A tryptophan flanked by a proline and a pair of leucines gives this site its most distinctive feature, a greasy loop lying near the edge of a β-sheet. The target is an acetyltransferase from Thiorhodovibrio frisius, possibly a single domain of it.

Target sequence: MLAMTACLGKARVNKDAEVTLDASALSPREAEDIAAILVSIEPWSRMDYNKQDLAKRIGTASDTDRSLSILARGRRVGLMRIREPWLLGPLISIFAVFPEYQGQGIGRRALVAFEHNGPEDWRNIWLTVSTFNQSALAFYRRCGFAQVGLLEGLVGDGWDEILMRKLHAIRCQNGDRT

Starting minibinder, 78 residues: DDTVHYELSANAGGREWTIDITLLRSVVDRLDGLDREEIAFALFIHAIDRHIDRSNPALSARFRRVVQRIYNRLVRRR

This is the structural model for those sequences.
């Protein structure tokens, strides 16, 4: 029974909990657990991604590719994977909020944190969206991304990708005043 | 028609992988210091990463390293 649930729902829920990005390396088990989640959701579920291969990919850091855990209230609630350098700014190659945390504005806040943490010389932020993924396309448009290209015709797969770009505003720069 | 088009192909895993890339010309023009070949290869690498991993991850990994190394040289050359 419980009056306690009603009290908690009313008084104490902080829906604005800070969303942060954590570049700490993923253990092999963490990467496997995340990959198991990712293969269960679009677009990866529709594209028949192999769990083990995805786990290796997200668990591997290189000079150009790294994974960022999306944290809220000290918990991993999603993943971002970044390729840099890329076309005068980063490519977000994987971006997902885990299903039980969706619908809470976490994706938007993660993108805002990513943009704020970025170096001042980024001009662009890039991603691709499969053409079948209309909800993601709508989400990215609301976040300020625009369609700027199309990648078509990989033989045997039939999947087209929309290239999207957000112009990265140069944060406070000291050029002319310093 | 204010676009730029590329067609690229590679052989991987016994298959020919072909991609057609269409970009807004205004976007290409603002990628200062990158020529059109560098832009096309960056997109091709990404498309390979998205699609070829599903069929042969070990081959995909070797192929990605080769193509990424070519791209990194092109970017550094300028």
């Amino acid at each position: 029974m419980l009056a306690m649930t009603a009290c908690l729902g009313k008084a104490r829920v902080n829906k604005d909990a800070e969303v942060t990005l954590d570049a700490s390396a993923l253990s092999p088990r963490e990467a496997e657990d995340i990959a198991a989640i990712l293969v269960s959701i679009e677009p990866w579920s529709r594209m028949d991604y192999n769990k083990q291969d995805l786990a290796k990919r997200i668990g591997t850091a290189s000079d150009t590719d790294r994974s960022l855990s999306i944290l809220a209230r000290g918990r991993r609630v999603g993943l971002m994977r970044i390729r840099e350098p890329w076309l005068l700014g980063p490519l977000i190659s994987i971006f997902a909020v885990f299903p039980e945390y969706q619908g809470q504005g976490i994706g938007r806040r993660a993108l805002v944190a990513f943009e704020h943490n970025g170096p001042e010389d980024w001009r662009n932020i890039w991603l691709t969206v499969s053409t079948f993924n209309q909800s993601a396309l709508a989400f990215y448009r609301r976040c300020g991304f625009a369609q700027v290209g199309l990648l078509e015709g990989l033989v045997g797969d039939g999947w087209d990708e929309i290239l999207m770009r957000k112009l990265h505003a140069i944060r406070c720069q000291n050029g002319d005043r310093t | 028609d204010d676009t730029v088009h590329y067609e690229l192909s590679a052989n991987a895993g016994g298959r020919e992988w072909t991609i057609d890339i269409t970009l807004l010309r205004s976007v290409v023009d603002r990628l200062d210091g990158l020529d059109r070949e560098e832009i096309a290869f960056a997109l091709f690498i990404h498309a390979i990463d998205r699609h070829i991993d599903r069929s042969n991850p070990a081959l995909s990994a070797r192929f990605r390293r080769v193509v990424q190394r070519i791209y990194n040289r092109l970017v550094r050359r300028r």

All structures and outcomes here came from prediction, with no assay behind them. Each candidate made replacements in the binder and was compared with the template, the best design up to that point.

## Candidate 1

D32G, D49E and H51E changed an aspartate paired with target Arg123, another bound to target Arg83 and Arg57, and a histidine against target Leu154 and Trp159. The candidate scored about level with the template, which stayed. Glu49 kept the Arg83 salt bridge, but Gly32 lost Arg123 and Glu51 lost Trp159.

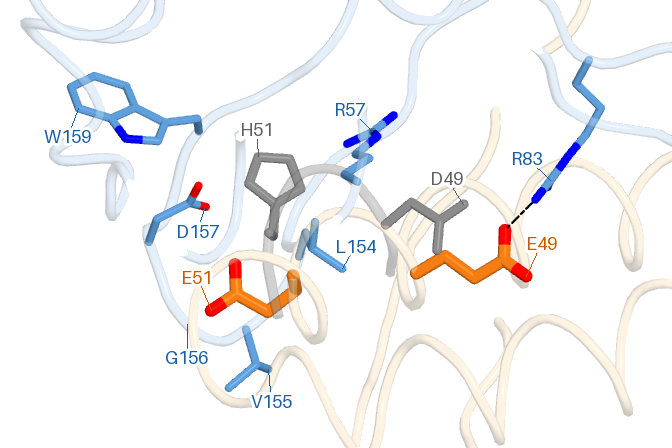
H51E and D49E, with old side chains gray, new ones orange, and target residues including Arg83, Leu154 and Trp159 blue. The close-ups each come from a single predicted structure, whose polar contacts are dashed; the text goes by what most predictions agree on, which may be fewer bonds.

## Candidate 2

E16D, I19L and T22D altered the binder's second strand, where Glu16 grazed target Val155, Ile19 rested on target Leu151 and Leu154, and Thr22 made a backbone hydrogen bond with target Leu150. The model judged binding far less likely and found no reliable pose. Aspartate suits strands poorly, so the pairing may have suffered.

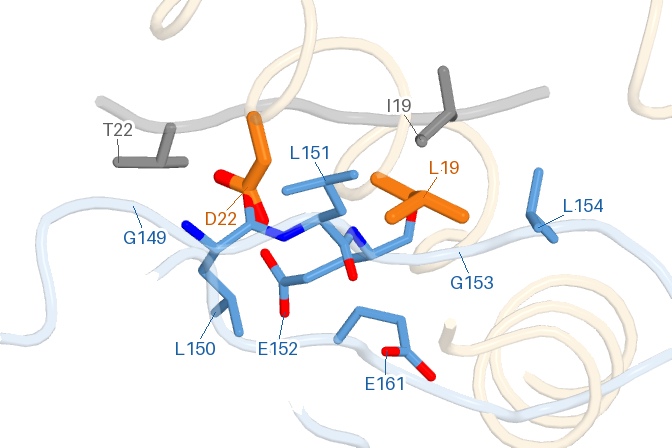
I19L and T22D laid onto the earlier pose, near target Leu150, Leu151 and Leu154.

## Candidate 3

R15H, D32S and A42G replaced an arginine brushing target Val155 and Asp157, the partner of target Arg123, and an alanine against target Trp86 and Leu87. The candidate greatly underperformed in silico, with an uncertain placement. Glycine may have loosened the helix, though no replacement was tested alone.

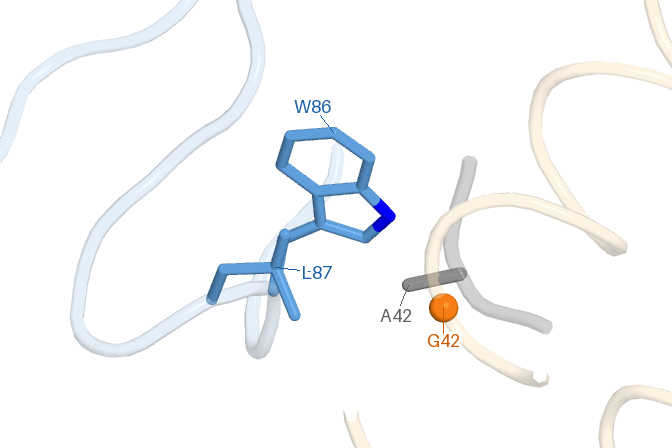
A42G beside target Trp86 and Leu87.

## Candidate 4

D49E came alone, lengthening the side chain paired with target Arg83. It was predicted to improve binding and gave the new template. The salt bridge persisted, perhaps with easier reach, and binder His51 gained target Val155. By inference, D32G and H51E together had offset this benefit in candidate 1.

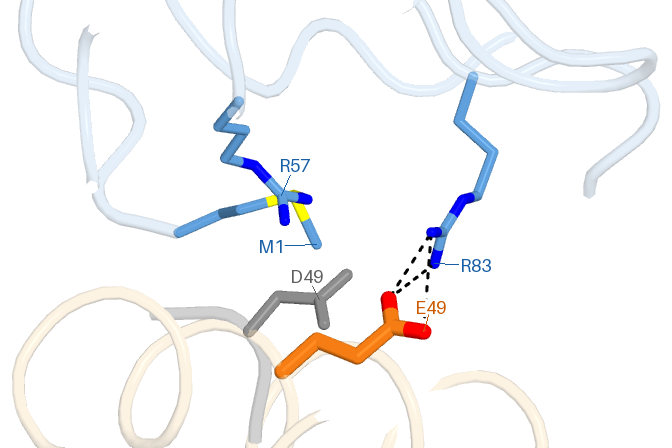
D49E with target Arg57 and Arg83.

## Candidate 5

L24F, H46Y and R50F introduced aromatic rings. Leu24 had touched target Val148, His46 had met target Leu91 and Thr128, and Arg50 had bonded to target Thr128 and Glu161. The candidate scored far below the template. Phe24 and Tyr46 kept their partners, but Phe50 gave up both polar bonds, a plausible cost.

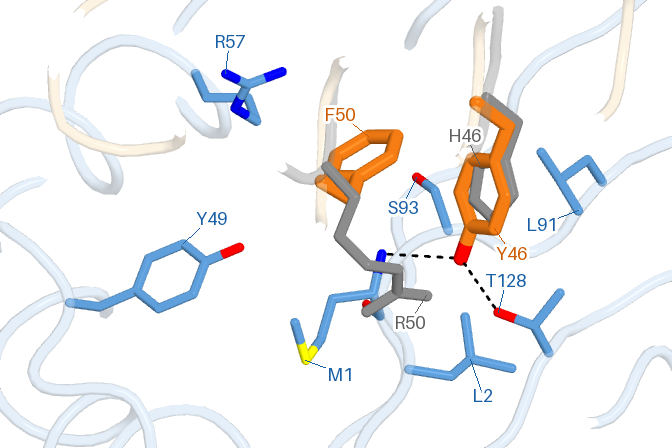
R50F and H46Y near target Met1, Leu91 and Thr128.

## Candidate 6

L31E put an acid in place of a loop leucine nestled against target Leu87, Leu88 and Trp126. It was expected to reduce affinity. Glu31 held no lasting contact, probably because a carboxylate stays in water rather than settling on a hydrophobic patch.

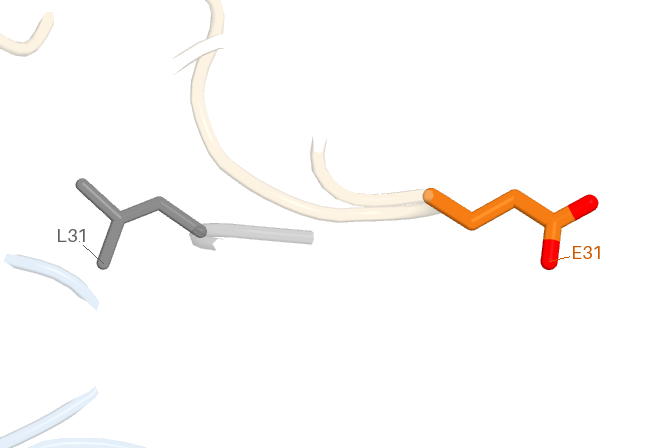
L31E, with the old binder laid onto the new pose and no target residue close enough to draw.

## Candidate 7

V27D, L31M and D53L changed a valine on target Trp126 and Val148, the same loop leucine, and an aspartate paired with target Arg57. Binding was predicted to be severely impaired, and no trustworthy pose emerged. Adding charge at a greasy patch and removing it beside an arginine could both have contributed.

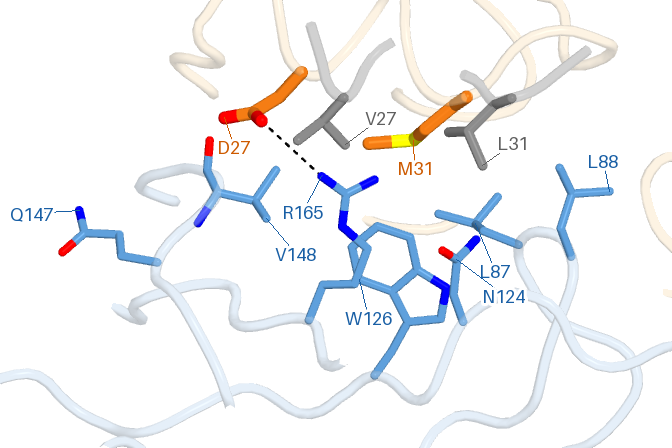
L31M and V27D near target Leu87, Leu88, Trp126 and Val148.

## Candidate 8

T18V, D53E and V66I involved a threonine skimming target Gly153 and Leu154, the partner of target Arg57, and a valine off the interface. The candidate underperformed in silico. Glu53 retained the salt bridge and reached target Tyr49, while binder His51 lost target Val155. These small changes left the decline unexplained.

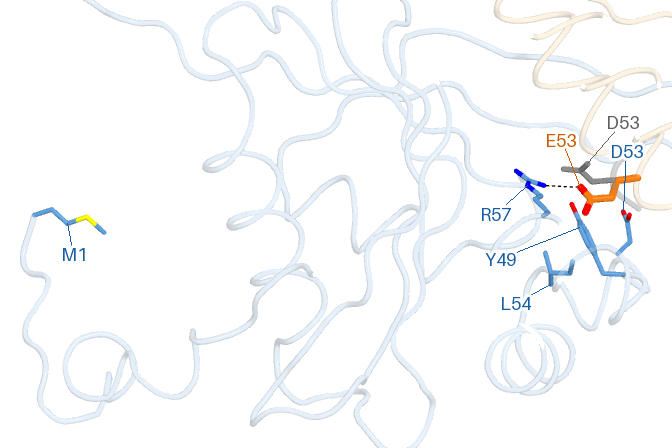
D53E with target Tyr49 and Arg57.

## Candidate 9

H46Y, now alone, replaced the histidine that lay on target Leu91 and hydrogen-bonded to target Thr128. By the model, this candidate was less likely to bind. Tyr46 touched both but lacked the hydrogen bond. Since it had made that bond in candidate 5, its bulk may have been the underlying problem.

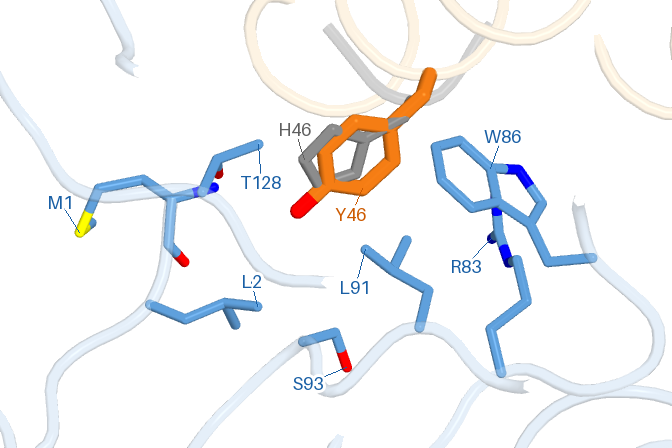
H46Y beside target Leu91 and Thr128.

## Candidate 10

I19A, L24F and L43F changed residues resting, respectively, on target Leu154, on target Val148, and on target Trp86, Leu151 and Leu163. The combination was expected to enhance affinity and became the template. The pose shifted, and Phe43 spread across target Thr128, Leu150, Leu151 and Glu161 through Leu163, while Phe24 added target Gln147. A smaller residue 19 may have made room for the ring at 43, but credit belonged to the set.

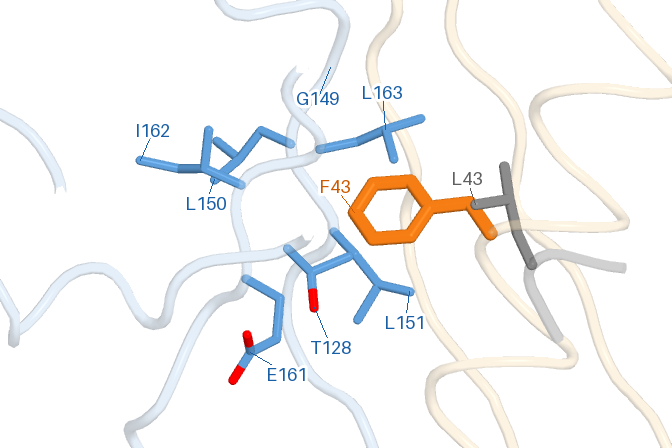
L43F against target Thr128, Leu150, Leu151 and Leu163.

## Candidate 11

L34Y, F43Y and R64K altered a leucine on target Leu87 and Leu88, the newly seated phenylalanine, and an arginine barely reaching target Thr64. The result scored below the template. Tyr34 kept its partners, while Tyr43 hydrogen-bonded to the target backbone at Glu161 and Leu163 but lost Leu150. Those bonds may not have repaid burying a hydroxyl.

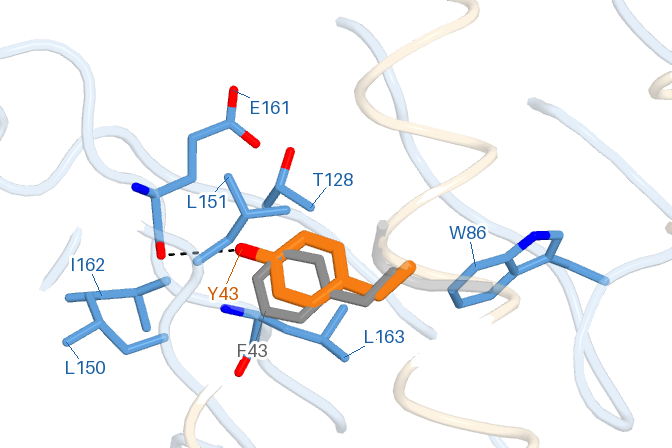
F43Y near target Leu150, Glu161 and Leu163.

## Candidate 12

D20N and V75N replaced an aspartate whose backbone paired with target Glu152 and a valine without a steady partner. This candidate outperformed the template in silico and succeeded it. Asn20 kept the pairing, and Asn75 made no stable contact. Removing a negative charge near Glu152 possibly eased repulsion.

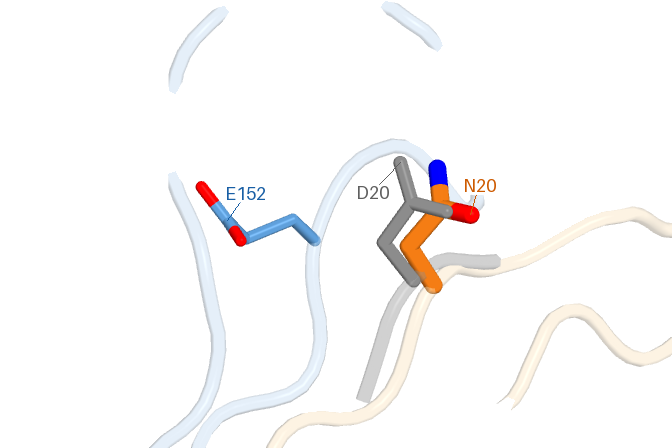
D20N beside target Glu152.

## Candidate 13

G33L, H46L and D53K changed a glycine grazing target Leu88, the histidine on target Leu91 and Thr128, and an aspartate lying near the target's own Asp53. A large drop in affinity was predicted. Leu33 gained packing, but Leu46 left Thr128 and Lys53 made only glancing contacts. Positive charge near target Arg57 may have added to the cost.

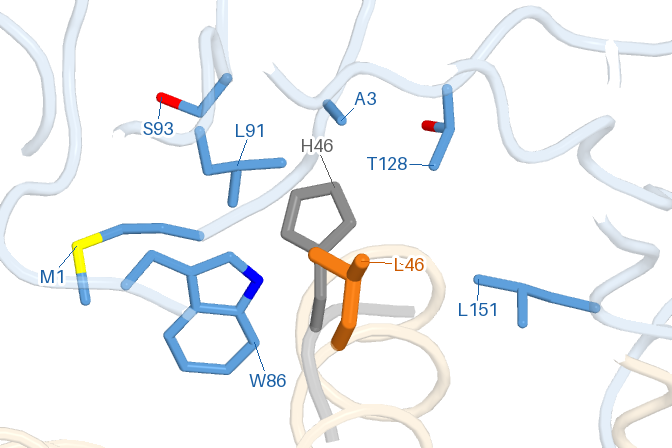
H46L near target Leu91, Thr128 and Leu151.

## Candidate 14

V28L enlarged a helical residue that only brushed target Val148. The model rated binding less likely. Leu28 remained just as peripheral, and binder Arg50 lost a backbone hydrogen bond to target Arg57. The contacts offered no clear cause.

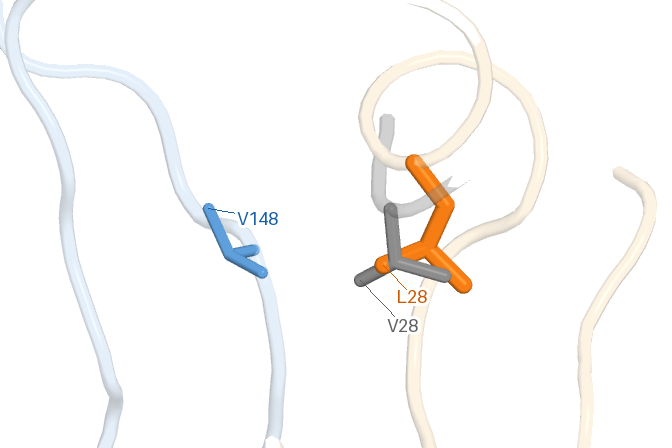
V28L beside target Val148.

## Candidate 15

I45L, I52L and D53E replaced an isoleucine off the interface, another whose backbone bonded to target Arg57, and the aspartate near target Asp53. Together they were predicted to improve binding and were carried forward. Neither leucine held a contact and binder His46 lost its bond to target Thr128, but Glu53 formed a salt bridge with Arg57. Trading repulsion for attraction may have helped. In candidate 8, where D53E accompanied a decline, that bridge had already existed.

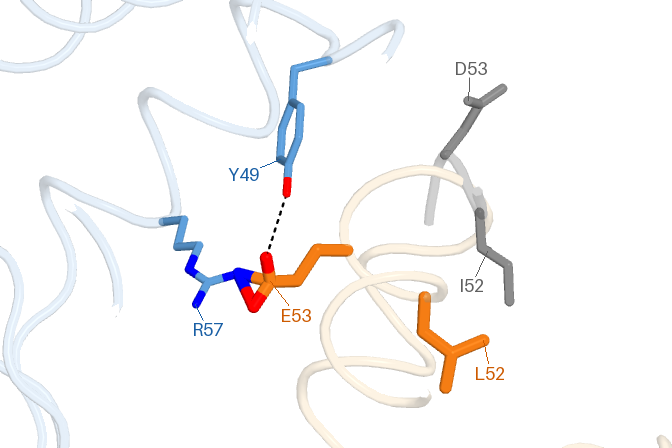
D53E and I52L near target Tyr49 and Arg57, with the old binder laid onto the new pose.

## Candidate 16

A19I, L31D and I48V changed an alanine on target Leu151 and Leu154, the leucine now on target Trp126 and Arg165, and an isoleucine skimming Leu154. The candidate scored far below the template. Ile19 kept its partners, but Asp31 and Val48 held none. Asp31 echoed Glu31, again suggesting that acids were unsuited there.

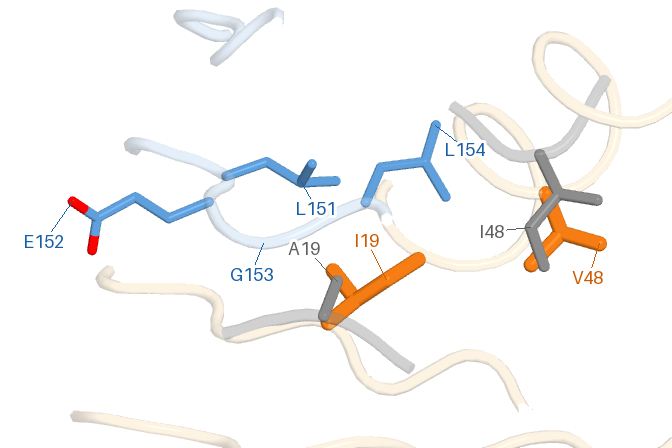
A19I and I48V near target Leu151 and Leu154.

## What the target favored

Candidate 15 was the overall best, scoring far above the start with a confidently modelled interface. It carried I19A, D20N, L24F, L43F, I45L, D49E, I52L, D53E and V75N.

Final sequence: DDTVHYELSANAGGREWTANITLFRSVVDRLDGLDREEIAFAFFLHAIERHLERSNPALSARFRRVVQRIYNRLNRRR

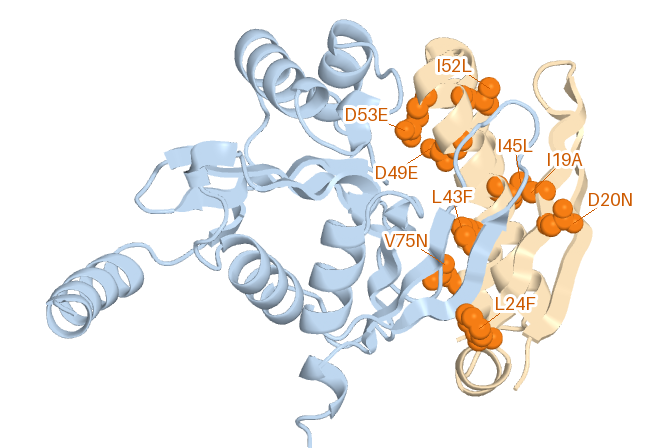
The final complex, with the target pale blue, the binder pale orange, and side chains that differ from the start as orange spheres.

The predictions favored a binder strand pairing through positions 18, 20, 22 and 24 with the target backbone from Val148 to Val155. Hydrophobic binder residues covered the greasy surfaces: Phe43 and small Ala19 at target Leu151, Leu31 at target Trp126, and Leu34 and Ala42 at the Trp86 loop. Binder His46 sat on target Leu91. Complementary charges completed the interface, with binder Glu49 and Glu53 meeting target Arg83 and Arg57, and binder Arg50 and Arg54 meeting target Glu161 and Asp157.

The clearest things to avoid, each predicted from a single replacement, were an acid at binder position 31, tyrosine at 46 and leucine at 28. Combined replacements also cast doubt on aspartate at 22 or 27, glycine at 42, tyrosine at 43, and loss of the native charge at 50 or 53.